Student: How does a small protein grip a site where a strand edge, with backbone groups that need hydrogen bonds, lies beside a greasy patch ringed by charges? The target is an Asp23/Gls24 family envelope stress response protein from Corynebacterium.

Target: MAATQAPQLEVADARSIASKVKDVHGVAGLHSGRFGEVALLYPGERISGLRRVSGAGELHIEIHITADFSAGMNLHDLASDIRDVAQKACSIDLGRVDVIFSDATDSSTSTQ

Starting minibinder: QKRYYFYIRIDQDKKGNPAVFEKETDDREELKRLLKRIKENKVEYSEYKVISDGKFMSIEEFLAQ

Predicted complex (target, then binder):
Amino acid sequence: MAATQAPQLEVADARSIASKVKDVHGVAGLHSGRFGEVALLYPGERISGLRRVSGAGELHIEIHITADFSAGMNLHDLASDIRDVAQKACSIDLGRVDVIFSDATDSSTSTQ
Amino acid sequence: QKRYYFYIRIDQDKKGNPAVFEKETDDREELKRLLKRIKENKVEYSEYKVISDGKFMSIEEFLAQ
Repeated sequence: MAATQAPQLEVADARSIASKVKDVHGVAGLHSGRFGEVALLYPGERISGLRRVSGAGELHIEIHITADFSAGMNLHDLASDIRDVAQKACSIDLGRVDVIFSDATDSSTSTQ
Repeated sequence: QKRYYFYIRIDQDKKGNPAVFEKETDDREELKRLLKRIKENKVEYSEYKVISDGKFMSIEEFLAQ
């Protein structure tokens, strides 16, 4: 008999995912939601832009993105890149990764 | 009271997990600018919803207002 449980996403993995996804070409940033409600919460730390989907039998997260349209990225390709980077940044299998584009900008064409 | 909602399905991976664009706002001009950029970038989608004051409409109808 095999027991099935969704594994925990450790803070180190959550931090790594958020950091690496922010660096993907076409990502202007992670989006913390309208009220800052999109976050993973750990003792003494919150990782904005990631949210766990409860009730799943597997690890299932949402990644909320502000897309950079000035980068000229195809959003289909961008979503694929985000999923790939997130999985590579994580030490365990992510199960399901939903990419949620919550806003867009074209402010990344030059740095200050 | 009044609320604008927008959703499109951009893609799905081999497991059937979607990538979506989703926004809820009270700022009509913000949503118009966003939808114009989605069209300008020729974003392909398999389905969408635009809701304005509880009424479904096309992206084109929303932009025409």

Tutor: Every structure and outcome here is a prediction, with no binding measurement behind it. The binder's second strand pairs with target V99 and F101, while its helix covers target F69. Each trial mutates the reference, meaning the best binder so far.

Student: Trial 1 combines F21Y, K23R and N41L. On the pairing strand, F21 nestles among target F69, L75 and F101, and K23 forms a salt bridge with target D103. In the helix, N41 has no steady partner.

Tutor: The variant ranks far lower and is dropped. It has no reliable pose, so contacts cannot tell us which mutation is responsible.

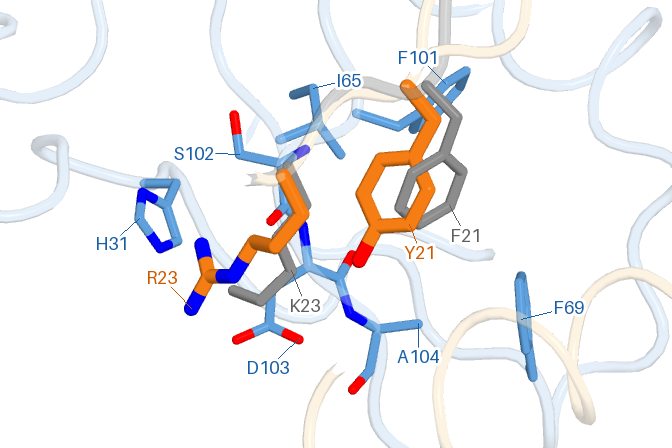
F21Y and K23R are overlaid on the earlier pose near target F69, F101 and D103, with old side chains gray, new ones orange and target residues blue. In every panel, a dashed line is a polar contact in that particular model; some don't hold up in repeat predictions, and the text doesn't count them.

Student: Trial 2 makes A19I, N41L and K49Y. A19 grazes target A79, R83 and V99; the other two lack steady contacts.

Tutor: It comes out behind in the prediction. I19 reaches target H76, A79 and F101, L41 meets target F69, and Y49 stays unengaged. Binder D11 loses target H76 and R83, and I10 loses target F101, so the added packing may displace existing contacts.

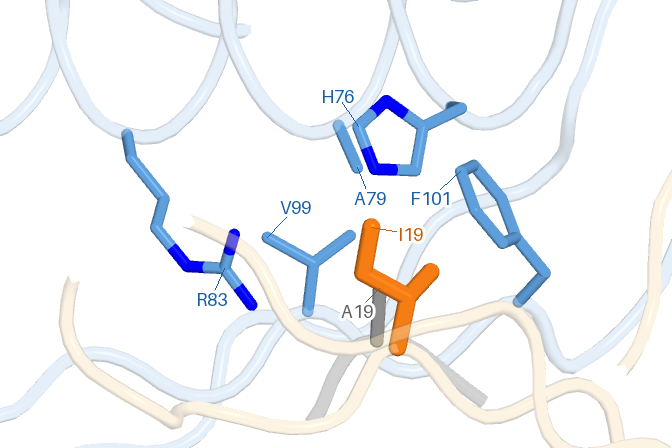
A19I is shown with target H76, A79 and F101.

Student: Trial 3 brings E22A, I38R and E44I. The backbones of E22 and E44 hydrogen-bond to target F101 and H76 respectively, and helix residue I38 rests on target F69.

Tutor: This is predicted to bind far worse, with no dependable placement. Arginine's charge may be costly beside a nonpolar ring, but that mutation is not isolated.

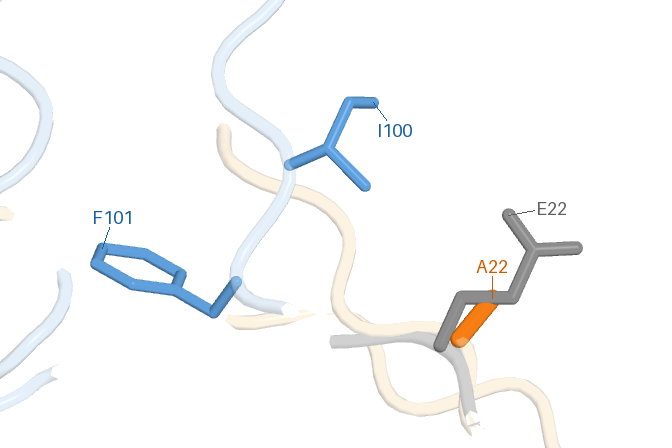
E22A is overlaid on the earlier pose by target I100 and F101.

Student: What about D11I, V20Y and R37Y in trial 4? D11 touches target H76 and R83, V20 pairs with the target strand beside I100, and R37 contacts target F69 and D106.

Tutor: The set underperforms in silico, and its pose is uncertain. Removing the charges that form salt bridges with target R83 and D106 is one plausible cost.

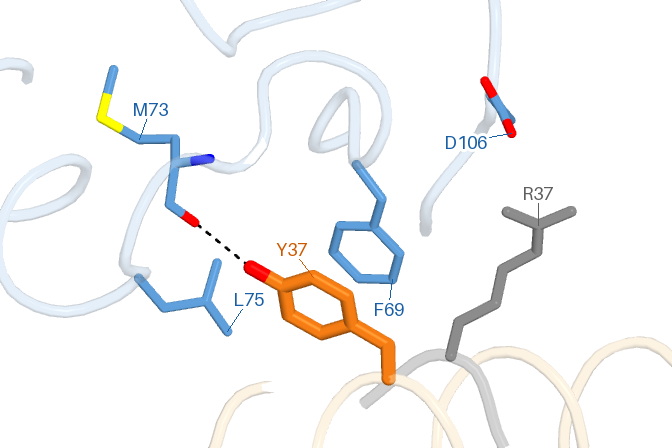
R37Y appears near target F69 and D106.

Student: Trial 5 is E22Q alone, where the binder pairs backbones with target F101.

Tutor: It ranks about level, so the start remains the reference. Q22 adds packing against target I100 and keeps the backbone bond, which evidently needs no negative side chain.

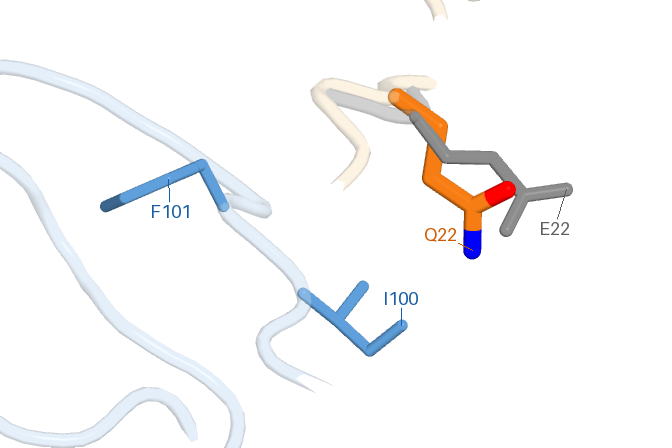
E22Q is drawn beside target I100 and F101.

Student: Trial 6 makes K42I, at a loop position with no steady contact.

Tutor: Predicted binding hardly changes, and the mutation is not kept. I42 and the backbone of N41 engage target L75, but binder V43 lets go of it and F21 loses target F69. Gains and losses may cancel.

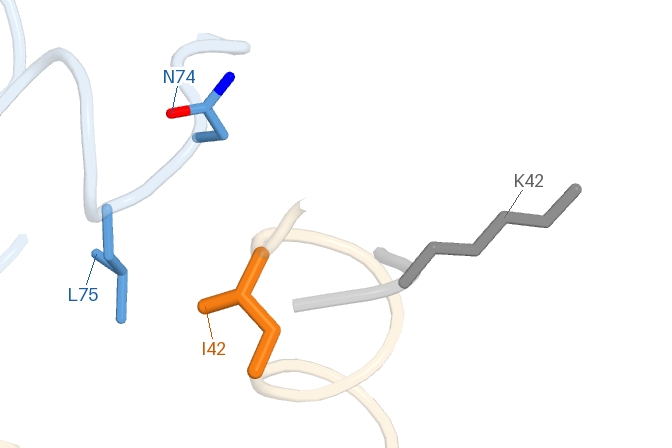
K42I is shown by target N74 and L75, with the old binder overlaid on the new pose.

Student: Trial 7 tries E22F, again opposite the backbone of target F101.

Tutor: That is expected to reduce affinity. The backbone bond survives, but the ring finds no steady packing, and binder R37 loses its salt bridge to target D106, which may account for the decline.

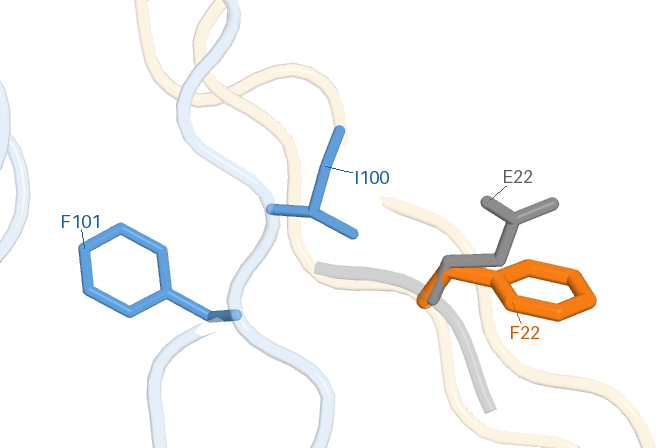
E22F appears with target I100 and F101.

Student: Trial 8 changes the pairing strand with P18Q, A19V and E22Q. The backbone of P18 bonds to target R83, A19 skims target A79, and E22 pairs with target F101.

Tutor: It comes out ahead in the prediction, and all three mutations enter the reference. Q18 contacts target D98 and pairs backbones with V99, V19 fits against target A79 and F101, and Q22 touches target I100. Binder D11 and D13 give up their salt bridges to target R83. Proline lacks a backbone NH, so replacing it plausibly extends the pairing, though valine's share cannot be separated.

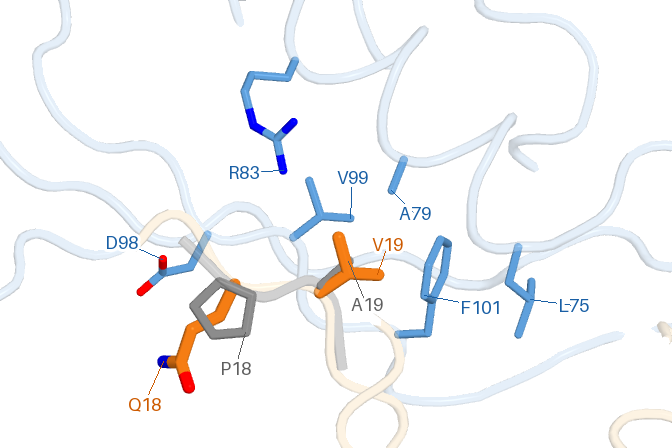
P18Q and A19V are shown among target A79, D98, V99 and F101.

Student: Trial 9 makes V19I, V20I and F21M. V19 touches target A79 and F101, V20 target I100, and F21 target L75, F101, D103 and A104.

Tutor: The prediction is roughly a tie, so the reference stands. I19 gains target H76 as binder I10 loses it, I20 behaves like valine, and M21 retains target L75 and F101. These nonpolar replacements seem tolerable together.

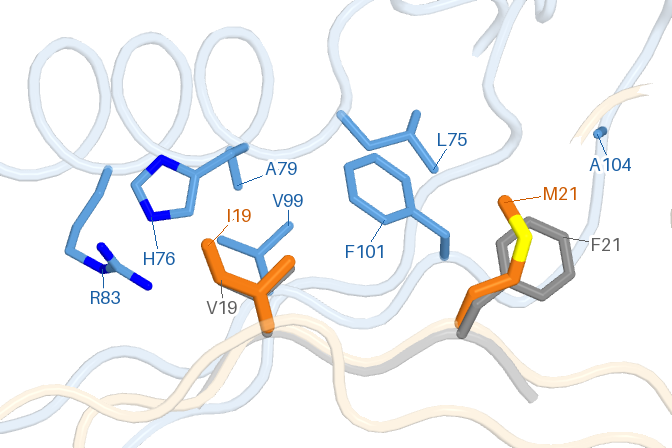
V19I and F21M appear near target L75, H76, A79 and F101.

Student: Trial 10 is N41L by itself. N41 now touches target N74 and hydrogen-bonds to the backbones of target M73 and L75.

Tutor: Leucine is predicted to bind better and is carried forward. It lies against target F69, suggesting that covering this ring is worth more than those polar bonds. The same mutation appears in two earlier losing combinations, which shows how little a group's result says about each member.

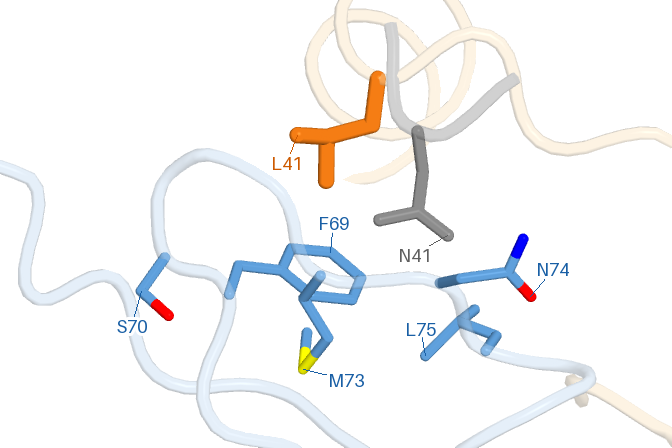
N41L is drawn with target F69, M73, N74 and L75.

Student: Trial 11 tries Q22R. The glutamine leans on target I100 and pairs with target F101.

Tutor: Its rank is essentially unchanged, and glutamine stays. Arginine preserves both contacts but approaches target R51, whose like charge might offset any benefit.

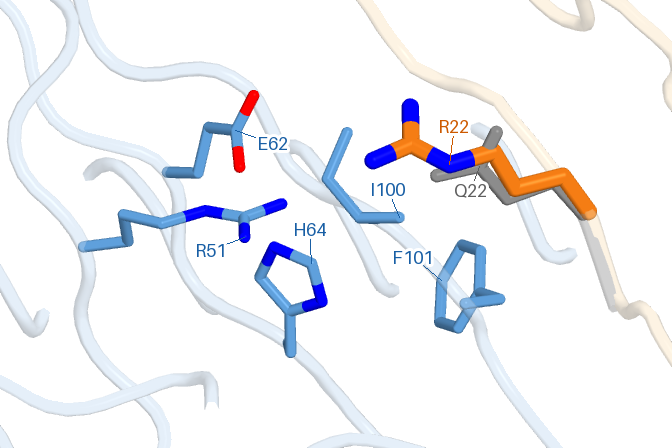
Q22R is shown near target R51, I100 and F101.

Student: Trial 12 isolates F21Y. The ring currently sits among target F69, L75, F101 and D103.

Tutor: Tyrosine falls far behind in the prediction. It keeps the three nonpolar partners but loses D103, while binder I38 separates from target F69. The added hydroxyl probably suits this greasy space poorly, since burying it means shedding water.

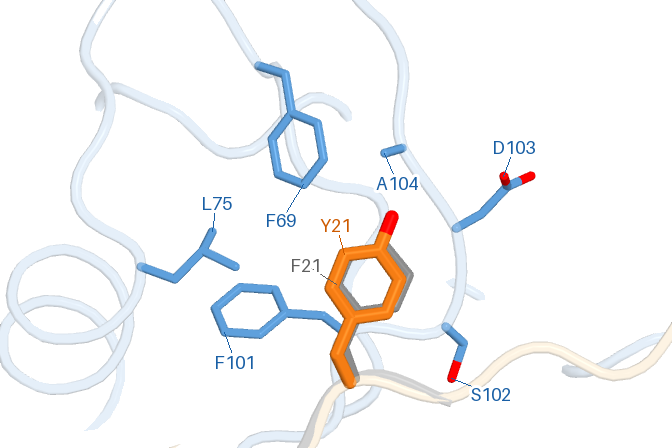
F21Y appears among target F69, L75, F101 and D103.

Student: Trial 13 combines D11L, Q22N and L41Y. D11 hydrogen-bonds to target H76, Q22 touches target I100, and L41 covers target F69.

Tutor: It underperforms badly in silico. L11 and Y41 only brush those partners, and N22 keeps just its backbone bond. Any of these losses could contribute.

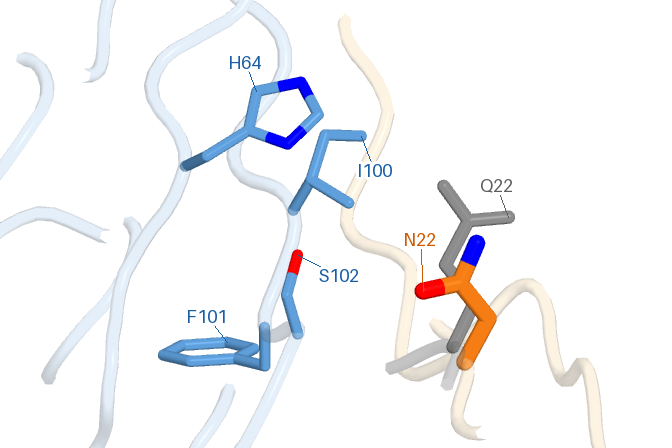
Q22N is drawn beside target H64, I100 and F101.

Student: Trial 14 makes Y48A on the third strand, where the tyrosine has no steady target contact.

Tutor: Alanine outperforms it in silico and joins the reference. A48 makes no steady contact either, although binder D26 gains a salt bridge to target R34. The effect may be indirect; the contacts do not really explain it.

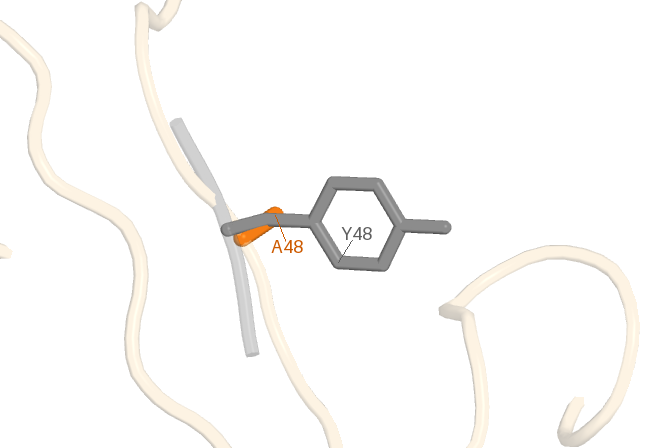
Y48A is shown with no target residue close enough to draw.

Student: Trial 15 is I38G, at a helix position resting on target F69.

Tutor: This is expected to reduce affinity sharply. Glycine scarcely reaches the ring, and binder D26 loses its salt bridge. Lost packing and a more flexible helix are both likely costs.

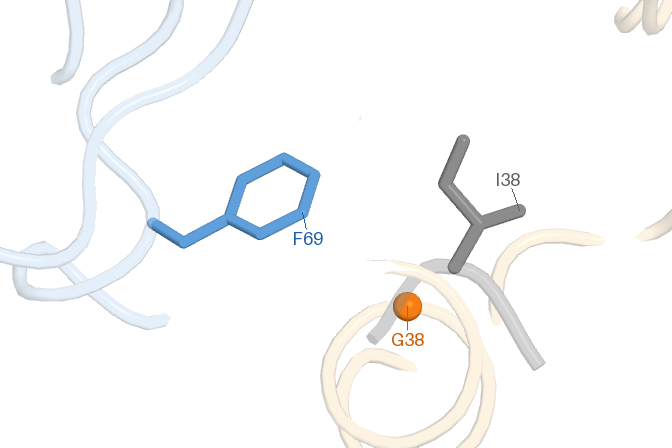
I38G appears next to target F69.

Student: Trial 16 brings N17Q, V19Y and R37T. N17 contacts target R83 and V97, V19 target A79 and F101, and R37 target F69 and D106.

Tutor: The trio ranks far lower, without a trustworthy pose. Tyrosine might crowd the valine's space, and threonine cannot form the salt bridge to target D106, but neither cause is established.

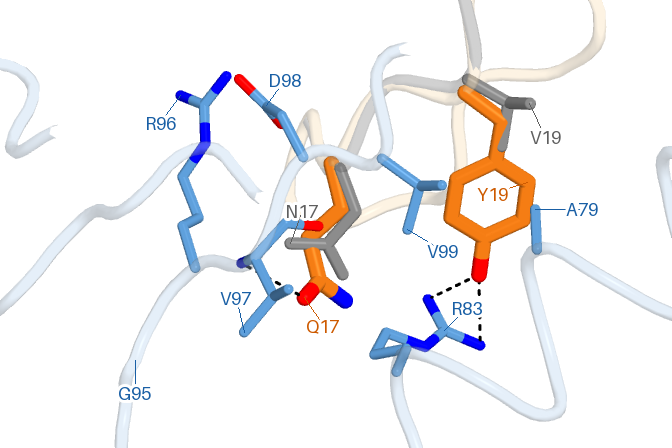
V19Y and N17Q are shown with target A79, R83 and V97.

Student: Trial 17 makes F21G, replacing the ring that touches target F69, L75, F101 and D103.

Tutor: It is predicted to bind worse. Glycine only grazes target F101, presumably leaving a gap. The drop is milder than tyrosine's, though against a different reference, hinting that a misplaced polar group can cost more than empty space.

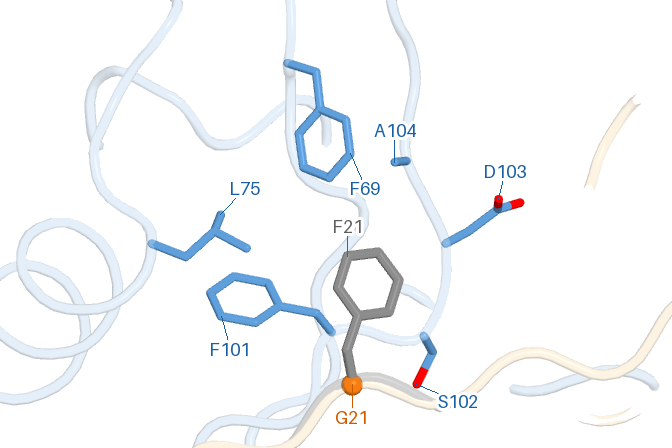
F21G is drawn among target F69, L75 and F101.

Student: Trial 18 combines Q22R, K42I and E44Y. Q22 contacts target I100 and F101, while loop residues K42 and E44 currently lack steady partners.

Tutor: The combination ranks higher and becomes the reference. R22 keeps glutamine's contacts despite nearby target R51, I42 meets target L75, and Y44 lies against target H76. The backbones of binder V43 and Y44 bond to target H76, which binder D11 releases, and L41 pairs backbones with target L75. Q22R and K42I are each neutral in earlier designs, so E44Y or cooperation along the loop may explain the gain.

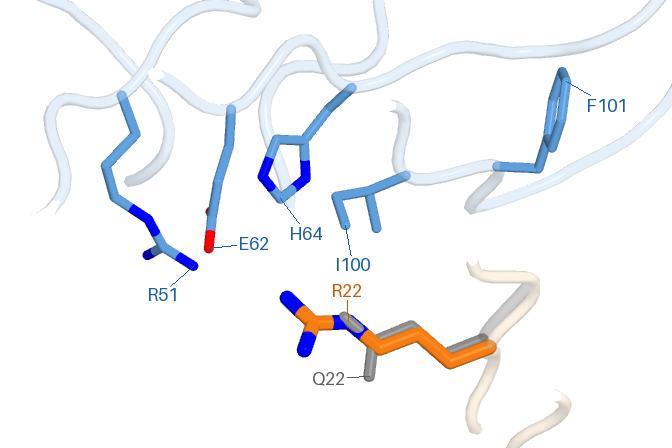
Q22R appears with target R51, H64, I100 and F101.

Student: Which design is best overall?

Tutor: That one, carrying P18Q, A19V, E22R, N41L, K42I, E44Y and Y48A. It is predicted to bind far better than the start, with a confidently modelled interface.

Final minibinder: QKRYYFYIRIDQDKKGNQVVFRKETDDREELKRLLKRIKELIVYYSEAKVISDGKFMSIEEFLAQ

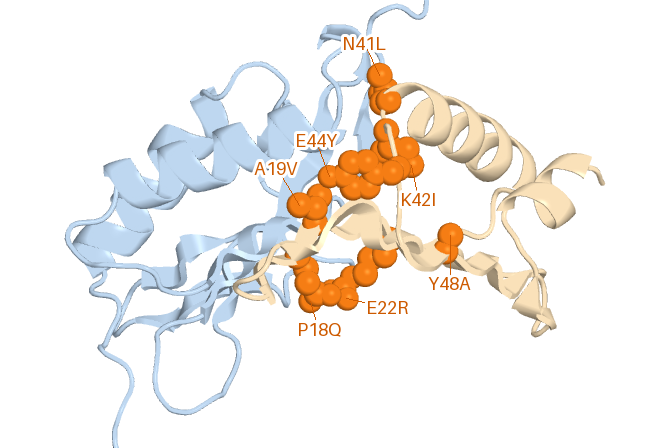
The whole final complex has the target in pale blue, the binder in pale orange and side chains that differ from the start as orange spheres.

Student: So what does this target want from a binder?

Tutor: The predictions favor a strand whose positions 18, 20 and 22 pair with target V99 and F101, probably best without proline at 18. Binder position 22 accepts glutamate, glutamine or arginine more readily than phenylalanine, and a compact valine at 19 fits against target A79 and F101.

They also favor nonpolar cover for target F69 and L75, supplied by binder F21, I38 and L41, and a loop with I42 and Y44 reaching target L75 and H76. At the rim, binder K23 and R37 complement target D103 and D106, though neither is tested alone. The clearest things to avoid are tyrosine at binder position 21 and glycine at 21 or 38.